# Reading a minibinder interface on glycine cleavage system H protein

Target, the glycine cleavage system H protein of Chromohalobacter salexigens: MSHIPANLRYTDSHEWVLDNGDGTVTIGITDHAQEALGDVVFVELPETGRELDAGEEFGVIESVKAASDLYLPLSGEIIAVNESLEDAPETVNDNPYEDGWIIKLKLAEPEALESLLDATAYDALVSAEED

Starting binder, 84 residues: SEEERRRAEEFRRRLREVEREAERLLERARGILPKRVLFDRVRELYHRAVRILREVIGGNRRLYREVLRELKRVFLPYYRRALQ

Structure prediction before any mutation:
């Protein structure tokens, strides 16, 4: 049973979203996603300053077993990337919800955050997928 | 440029030393050390290679990212062999 913090929002493609409280969000992958990927060896980060729509690919995580595209949860501008993941991509496995963050986004529409899954809804989704 | 070529060659020279260490590790310790330990030792070599890359090329963002992709291709087989 993977860890699902109550204070985050989630997508059905296993990204988590932290509301920073200032119109920006921090984004990473869930504990469930990093377990499914296995040992992460590379993270391909986007350029800052790009504006992207919700659902667009913004990066790639590659493990020993597989590569997975990362999908943008909400429309916005990429304002920061976690460059330390170039050096130590395993941080995504070790600490997915804190040091393992991938990007920060300035939201085009801050209210769109309400459209994402809460922890209870995400837990239900993960449980159904395991069946 | 000539400076870019010189720095890339310096990095590749130092990378070959790291690769030789990875090969010795996998030859000598496979079947002796636990797979997780061997994998972690390969990861340590990757971290060393990235540190060297930053020292030699870190001031040139375009070249750094280009060579980092090459480093990825070099190291993925070592990770896989550690888990076999």
């Amino acid at each position: 049973m993977s860890h699902i913090p109550a204070n985050l929002r989630y997508t059905d493609s296993h990204e988590w979203v932290l509301d920073n409280g200032d119109g920006t969000v921090t984004i990473g992958i869930t504990d469930h996603a990093q377990e499914a990927l296995g040992d992460v060896v590379f993270v391909e980060l986007p350029e800052t300053g790009r504006e992207l729509d919700a659902g667009e690919e913004f990066g790639v995580i590659e493990s020993v077993k597989a590569a997975s595209d990362l999908y943008l949860p909400l429309s916005g501008e990429i304002i920061a990337v976690n460059e330390s993941l170039e050096d130590a991509p395993e941080t995504v496995n070790d600490n997915p919800y804190e040091d393992g963050w991938i990007i920060k986004l300035k939201l085009a529409e801050p209210e769109a955050l309400e459209s994402l899954l809460d922890a209870t809804a995400y837990d239900a989704l993960v449980s159904a997928e395991e069946d | 440029s000539e400076e870019e070529r010189r720095r890339a060659e310096e990095f590749r020279r130092r990378l070959r030393e790291v690769e030789r260490e990875a090969e010795r590790l996998l030859e000598r310790a496979r079947g002796i050390l636990p797979k997780r330990v061997l994998f972690d030792r390969v990861r340590e070599l990757y971290h060393r290679a990235v540190r060297i890359l930053r020292e030699v090329i870190g001031g040139n963002r375009r070249l750094y990212r280009e060579v980092l992709r090459e480093l990825k291709r070099v190291f993925l087989p070592y990770y896989r062999r550690a888990l076999q």

The site is largely acidic. On the target, V41, F42, E44 and E62 lie on strands, D39, E47 and V64 in loops, and E83, E86, D87 and E90 on helical segments. The binder faces it with its second and third helices.

Every complex here is a model, and every outcome is predicted from such models rather than measured. Each trial is compared with the working design, meaning the best one so far.

## Trial 1: R54Q

With R54Q, the design ranks worse. R54, on binder helix 2, forms salt bridges with target E86 and D87. Glutamine can hydrogen-bond but is shorter and uncharged, so lost charge pairing is the likely cost. The variant's placement is too uncertain to show new contacts.

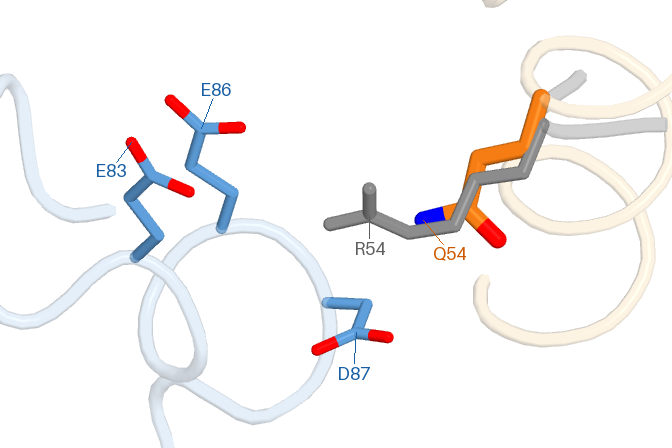
R54Q near target E83, E86 and D87, with the old side chain gray, the new one orange and target residues blue. Each close-up shows one of several predicted models, with close polar atoms joined by dashes; the text follows the consensus of the predictions, so the two can differ.

## Trial 2: R54I and K72T

Combining R54I and K72T weakens the modelled interaction. Besides removing the R54 salt bridges, this takes away K72 on helix 3, which rests against target F42 and pairs with E62. Both replacements are short, branched and neutral, plausibly a poor match for carboxylates. No reliable pose emerges, and the two effects cannot be separated.

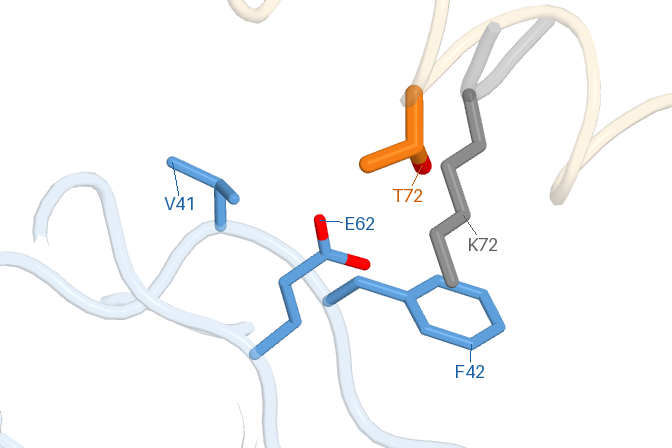
K72T beside target V41, F42 and E62.

## Trial 3: V50H

V50H ranks below the working design. The valine, on helix 2, sits against target D87. A bulkier imidazole may crowd that spot, though the model does not settle on an arrangement that could confirm it.

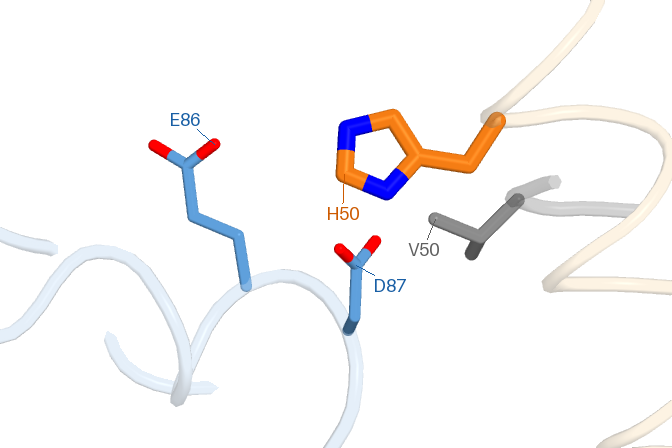
V50H with target E86 and D87.

## Trial 4: Y79I

The modelled interaction gets much weaker with Y79I. Y79, on helix 3, lies against target V41. Isoleucine might seem a natural partner for valine, but the variant has no dependable pose. Hydrophobicity alone apparently cannot replace the tyrosine's flat ring and polar tip.

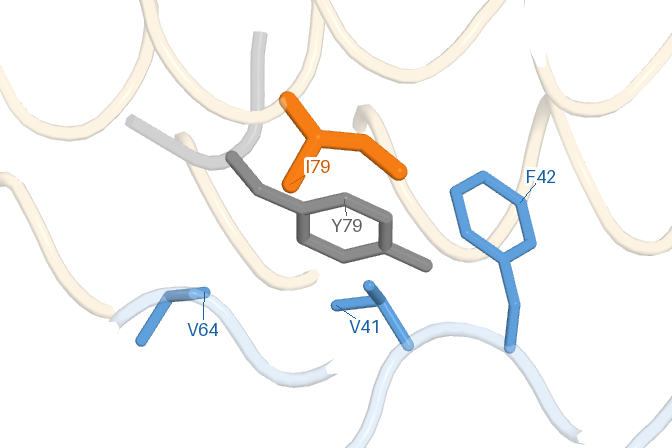
Y79I and target V41, F42 and V64.

## Trial 5: L83Q

L83Q leaves the ranking essentially unchanged, so leucine stays. Near the end of helix 3, both side chains touch target V64. Glutamine's methylene groups probably supply enough surface for this contact while its amide can face solvent.

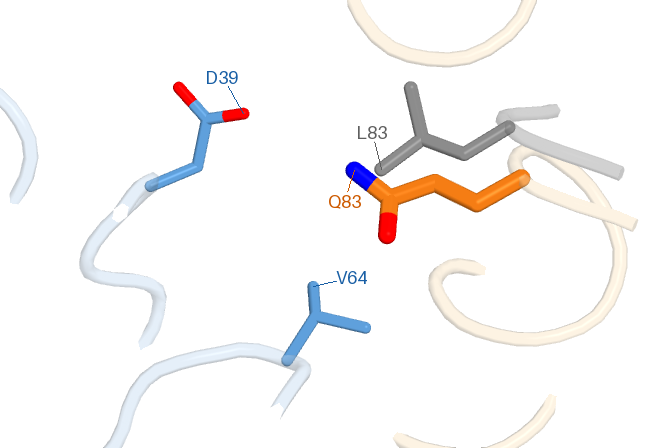
L83Q near target D39 and V64.

## Trial 6: Y46F and L76A

Together, Y46F and L76A rank far worse. Y46, on helix 2, hydrogen-bonds to the backbone of target E86, and L76, on helix 3, leans on target F42. Phenylalanine lacks the hydroxyl, and alanine gives up most of leucine's nonpolar surface. Either loss could matter, and the predicted complex is too uncertain to tell.

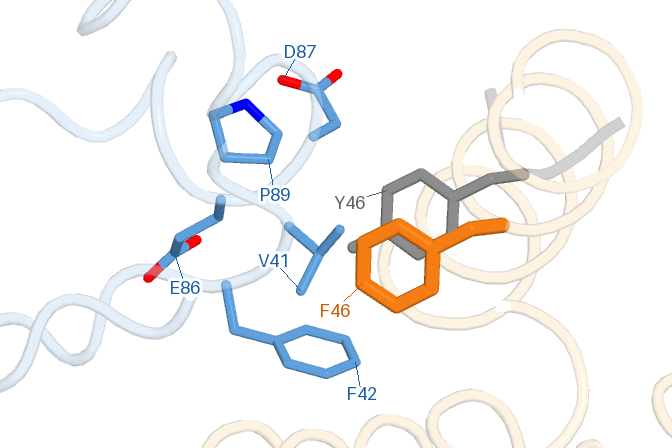
Y46F among target V41, F42, E86, D87 and P89.

## Trial 7: K72R and Y79T

Pairing K72R with Y79T makes the modelled interaction much weaker. Arginine retains the charge that lysine offers target E62, while threonine removes the ring next to target V41. There is no trustworthy pose to inspect. Trial 4 makes position 79 a suspect, but arginine at 72 is not tested alone.

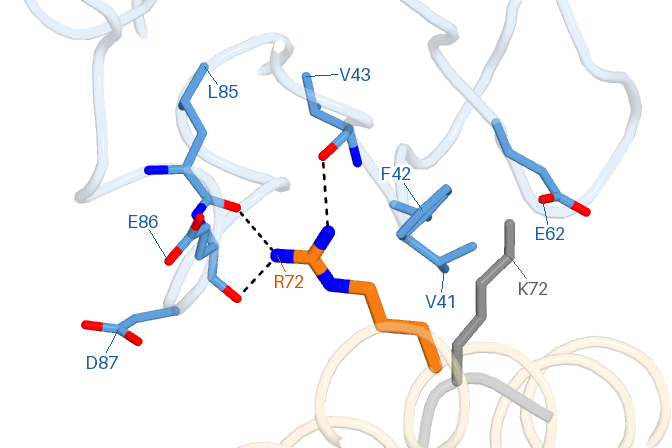
K72R with target V41, F42, V43, E62, L85, E86 and D87.

## Trial 8: Y46L

Y46L alone ranks far worse. Leucine has neither the aromatic ring nor a donor for the backbone of target E86, and the binder's position becomes uncertain. This shows that position 46 is sensitive in its own right, without revealing which feature matters.

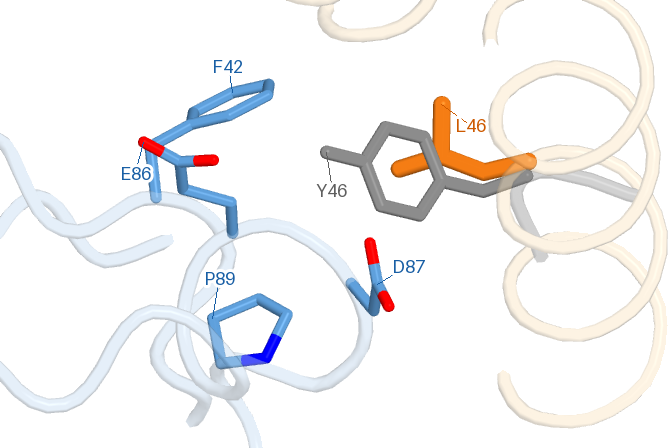
Y46L, with the variant overlaid on the earlier design's pose, near target F42, E86, D87 and P89.

## Trial 9: K72H

K72H ranks far better and becomes the working design. Histidine keeps the contact with target F42, and replaces lysine's salt bridge to E62 with packing and a hydrogen bond. A compact, rigid ring with polar nitrogens plausibly suits a spot where an aromatic residue neighbors an acid.

Other contacts change too. Binder R61 and R69 gain salt bridges to target E86 and E44 respectively, and R54 settles against target D87, while Y46 loses its backbone hydrogen bond. The gain may therefore be spread across the interface.

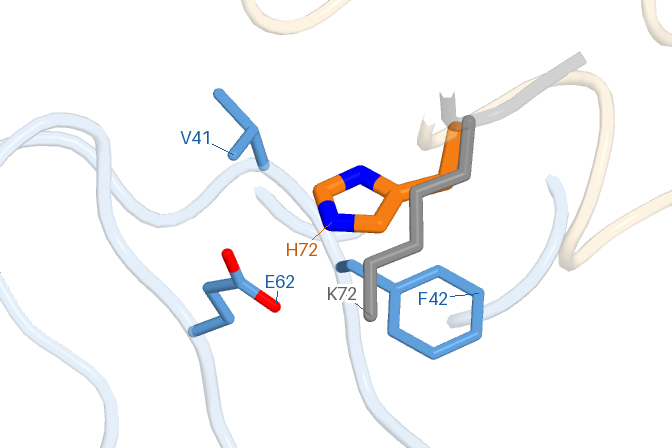
K72H beside target V41, F42 and E62.

## Trial 10: Y79F

Adding Y79F greatly weakens the modelled interaction. Phenylalanine still meets target V41, but farther away, binder R54 loses its salt bridge to target E86. Only a hydroxyl has been removed, which suggests that polarity matters at 79. The local contacts do not explain why.

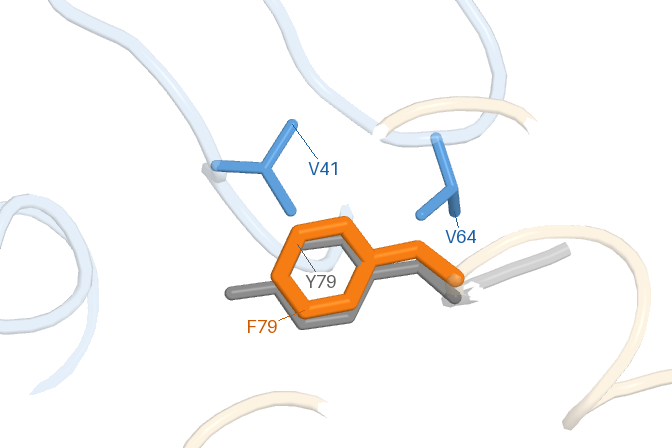
Y79F with target V41 and V64.

## Trial 11: R65I

The design ranks far worse with R65I. From helix 3, R65 hydrogen-bonds to the backbone of target L45 and P46 and forms salt bridges with E47 and E86. Isoleucine makes no persistent contact, presumably because it lacks both the reach and the donors. Binder Y46 regains its bond to the target E86 backbone, but that does not make up the loss.

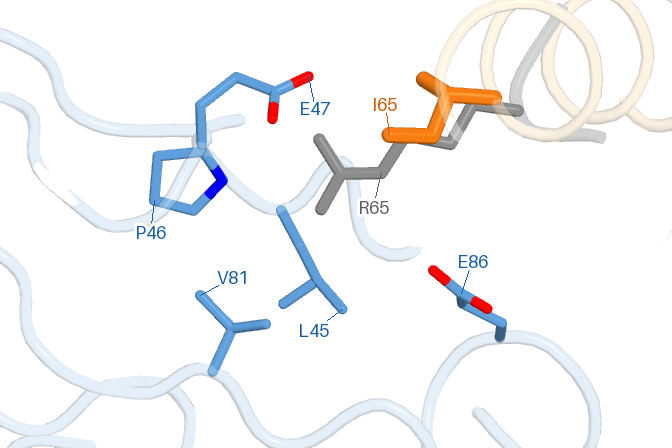
R65I near target L45, P46, E47, V81 and E86.

## Trial 12: H47R and Y79H

H47R and Y79H together strengthen the modelled interaction, and both join K72H in the working design. On helix 2, H47 offers a hydrogen bond to target E90. Arginine makes this a salt bridge, and also lies along target D87 and bonds to its backbone. H79 keeps the contact with target V41 and, like tyrosine, is a ring with a polar group.

Elsewhere, binder R43 gains a hydrogen bond to the target V40 backbone, V50 touches target E86 and Y64 hydrogen-bonds to it, while R54 loses its packing against D87. The arginine's new contacts are an appealing explanation, but neither mutation is tested alone.

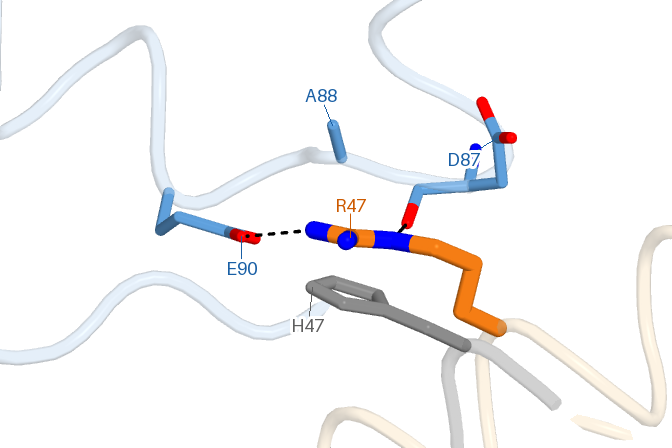
H47R with target D87, A88 and E90.

## Trial 13: Y46F and R73F

The combination of Y46F and R73F ranks far worse. Y46 now only grazes target V41, F42 and E86, and phenylalanine there packs against V41. On helix 3, R73 pairs with target E62, whereas F73 finds no lasting partner.

The binder also shifts, losing the contact of V50 with target E86 and the bond from R65 to the target P46 backbone. The missing charge, the missing hydroxyl or both could be responsible.

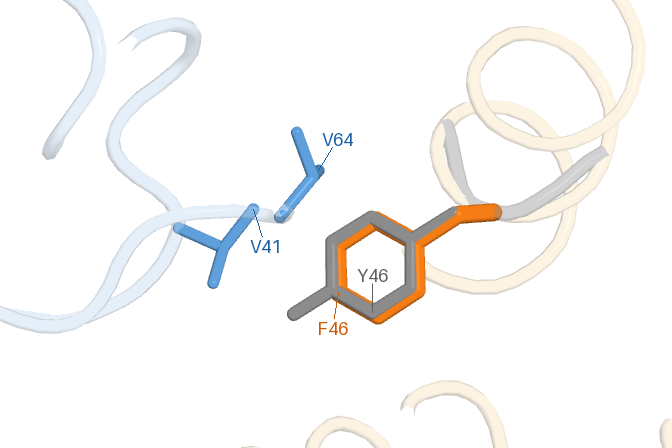
Y46F near target V41 and V64, with the old binder overlaid on the new pose.

## Trial 14: R69N and H72G

With R69N and H72G, the modelled interaction becomes much weaker. Asparagine cannot reproduce the R69 salt bridge to target E44. Glycine removes the ring touching target F42 and E62, and also tends to destabilize helices. The variant cannot be placed reliably, and the mutations' shares of the loss are unknown.

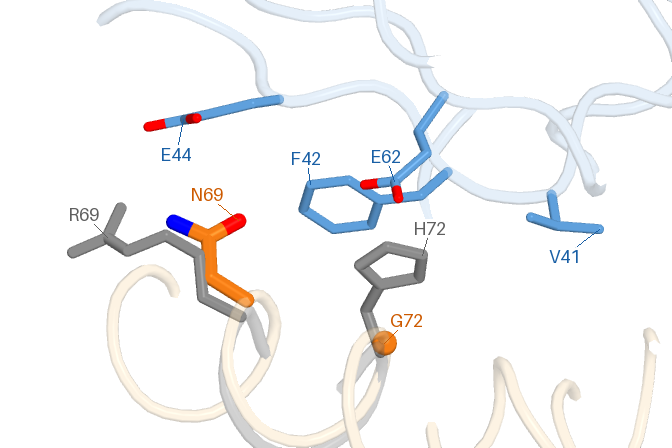
H72G and R69N, with the variant overlaid on the earlier design's pose, beside target V41, F42, E44 and E62.

## Trial 15: R43K

R43K ranks far worse. R43, on helix 2, bonds to the backbone of target V40 while lying against E90 and forming a salt bridge with it. Lysine only brushes E90, and binder V50 loses contact with target E86. Since the charge is unchanged, the broad guanidinium group, able to donate hydrogen bonds in several directions, is probably what counts.

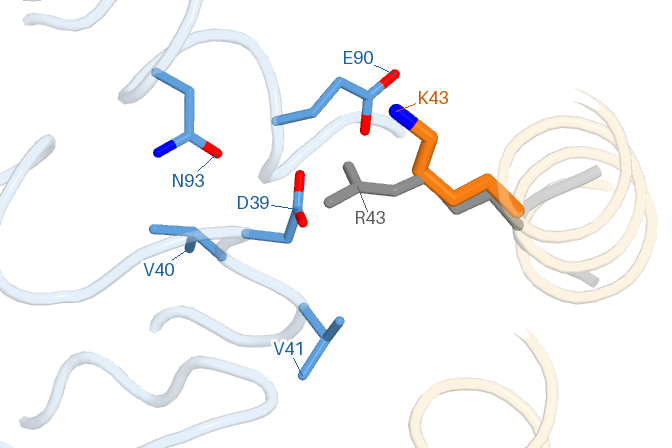
R43K among target D39, V40, V41, E90 and N93.

## Trial 16: Y46W

Y46W makes no clear difference to the ranking and is not kept. Where tyrosine makes only light contact, tryptophan presses against target F42 and D87 and hydrogen-bonds to the E86 backbone. Binder R65 gains a salt bridge to target E47, but R47 loses its bond to the target D87 backbone, so the changes may cancel. Given the leucine and phenylalanine trials, position 46 seems to prefer an aromatic ring with a donor.

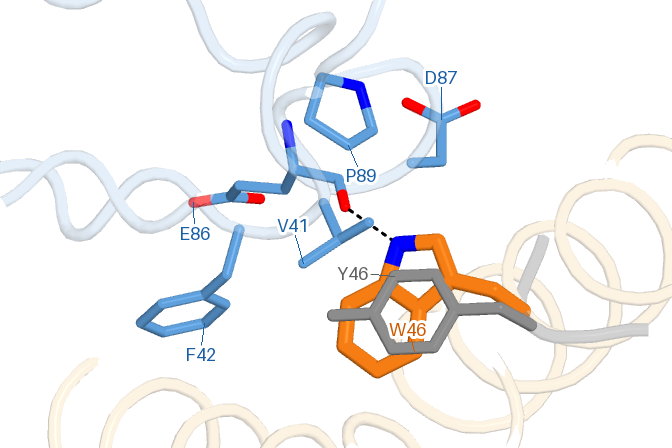
Y46W with target V41, F42, E86, D87 and P89.

## Trial 17: R69M

The modelled interaction holds about level with R69M, and arginine stays. Methionine trades the salt bridge to target E44 for packing against F42 and E44. A long, flexible side chain seems to serve here with or without a charge.

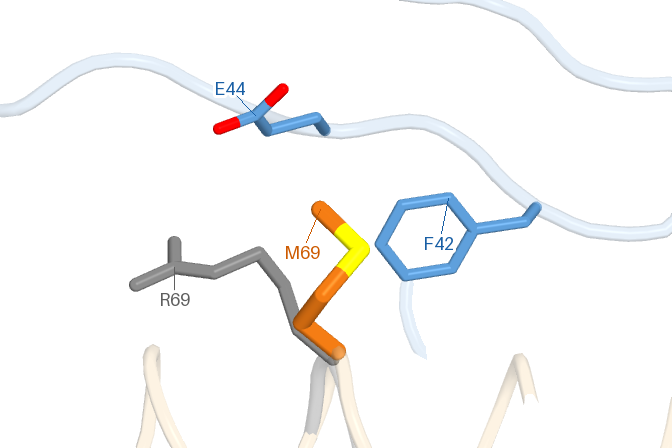
R69M beside target F42 and E44.

## What this target wants from a binder

The best design is the one from trial 12, which carries H47R, K72H and Y79H. It ranks far better than the start, and its interface is predicted with confidence.

Final binder: SEEERRRAEEFRRRLREVEREAERLLERARGILPKRVLFDRVRELYRRAVRILREVIGGNRRLYREVLRELHRVFLPYHRRALQ

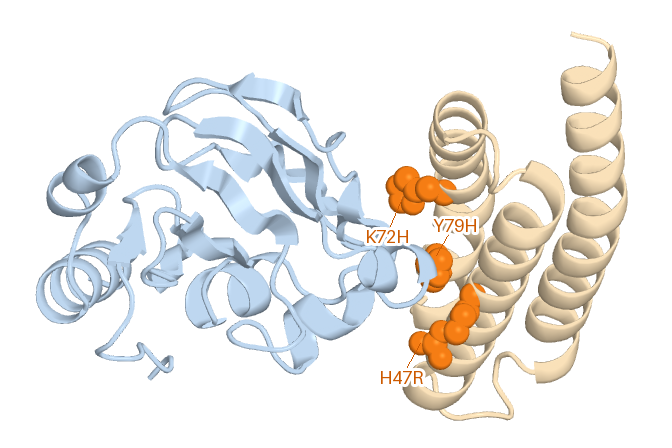
The whole final complex, with the target pale blue, the binder pale orange and side chains that differ from the start as orange spheres.

The predictions favor arginines that reach the target's acids and its backbone together. Binder R43 links V40 and E90, R47 links D87 and E90, R54 engages E83, E86 and D87, and R65 spans L45 to E47. Single mutations support this at 43, 54 and 65. Binder R36, R61 and R73 add salt bridges, though none is tested alone.

Around target V41 and F42, the models favor rings with a polar group: histidine at binder position 72, tyrosine or histidine at 79, and tyrosine or tryptophan at 46. Binder F39, L68 and L83 contribute nonpolar contact, and the small V50 fits against target E86 and D87. There is some freedom at 69, which accepts methionine, and at 83, which accepts glutamine.

The predictions argue against lysine at 43, histidine at 50, shorter neutral residues at 54 or 65, and purely nonpolar side chains at 46 or 79. On this acidic surface, positive charge appears to work best when the side chain's shape and hydrogen-bond donors also fit.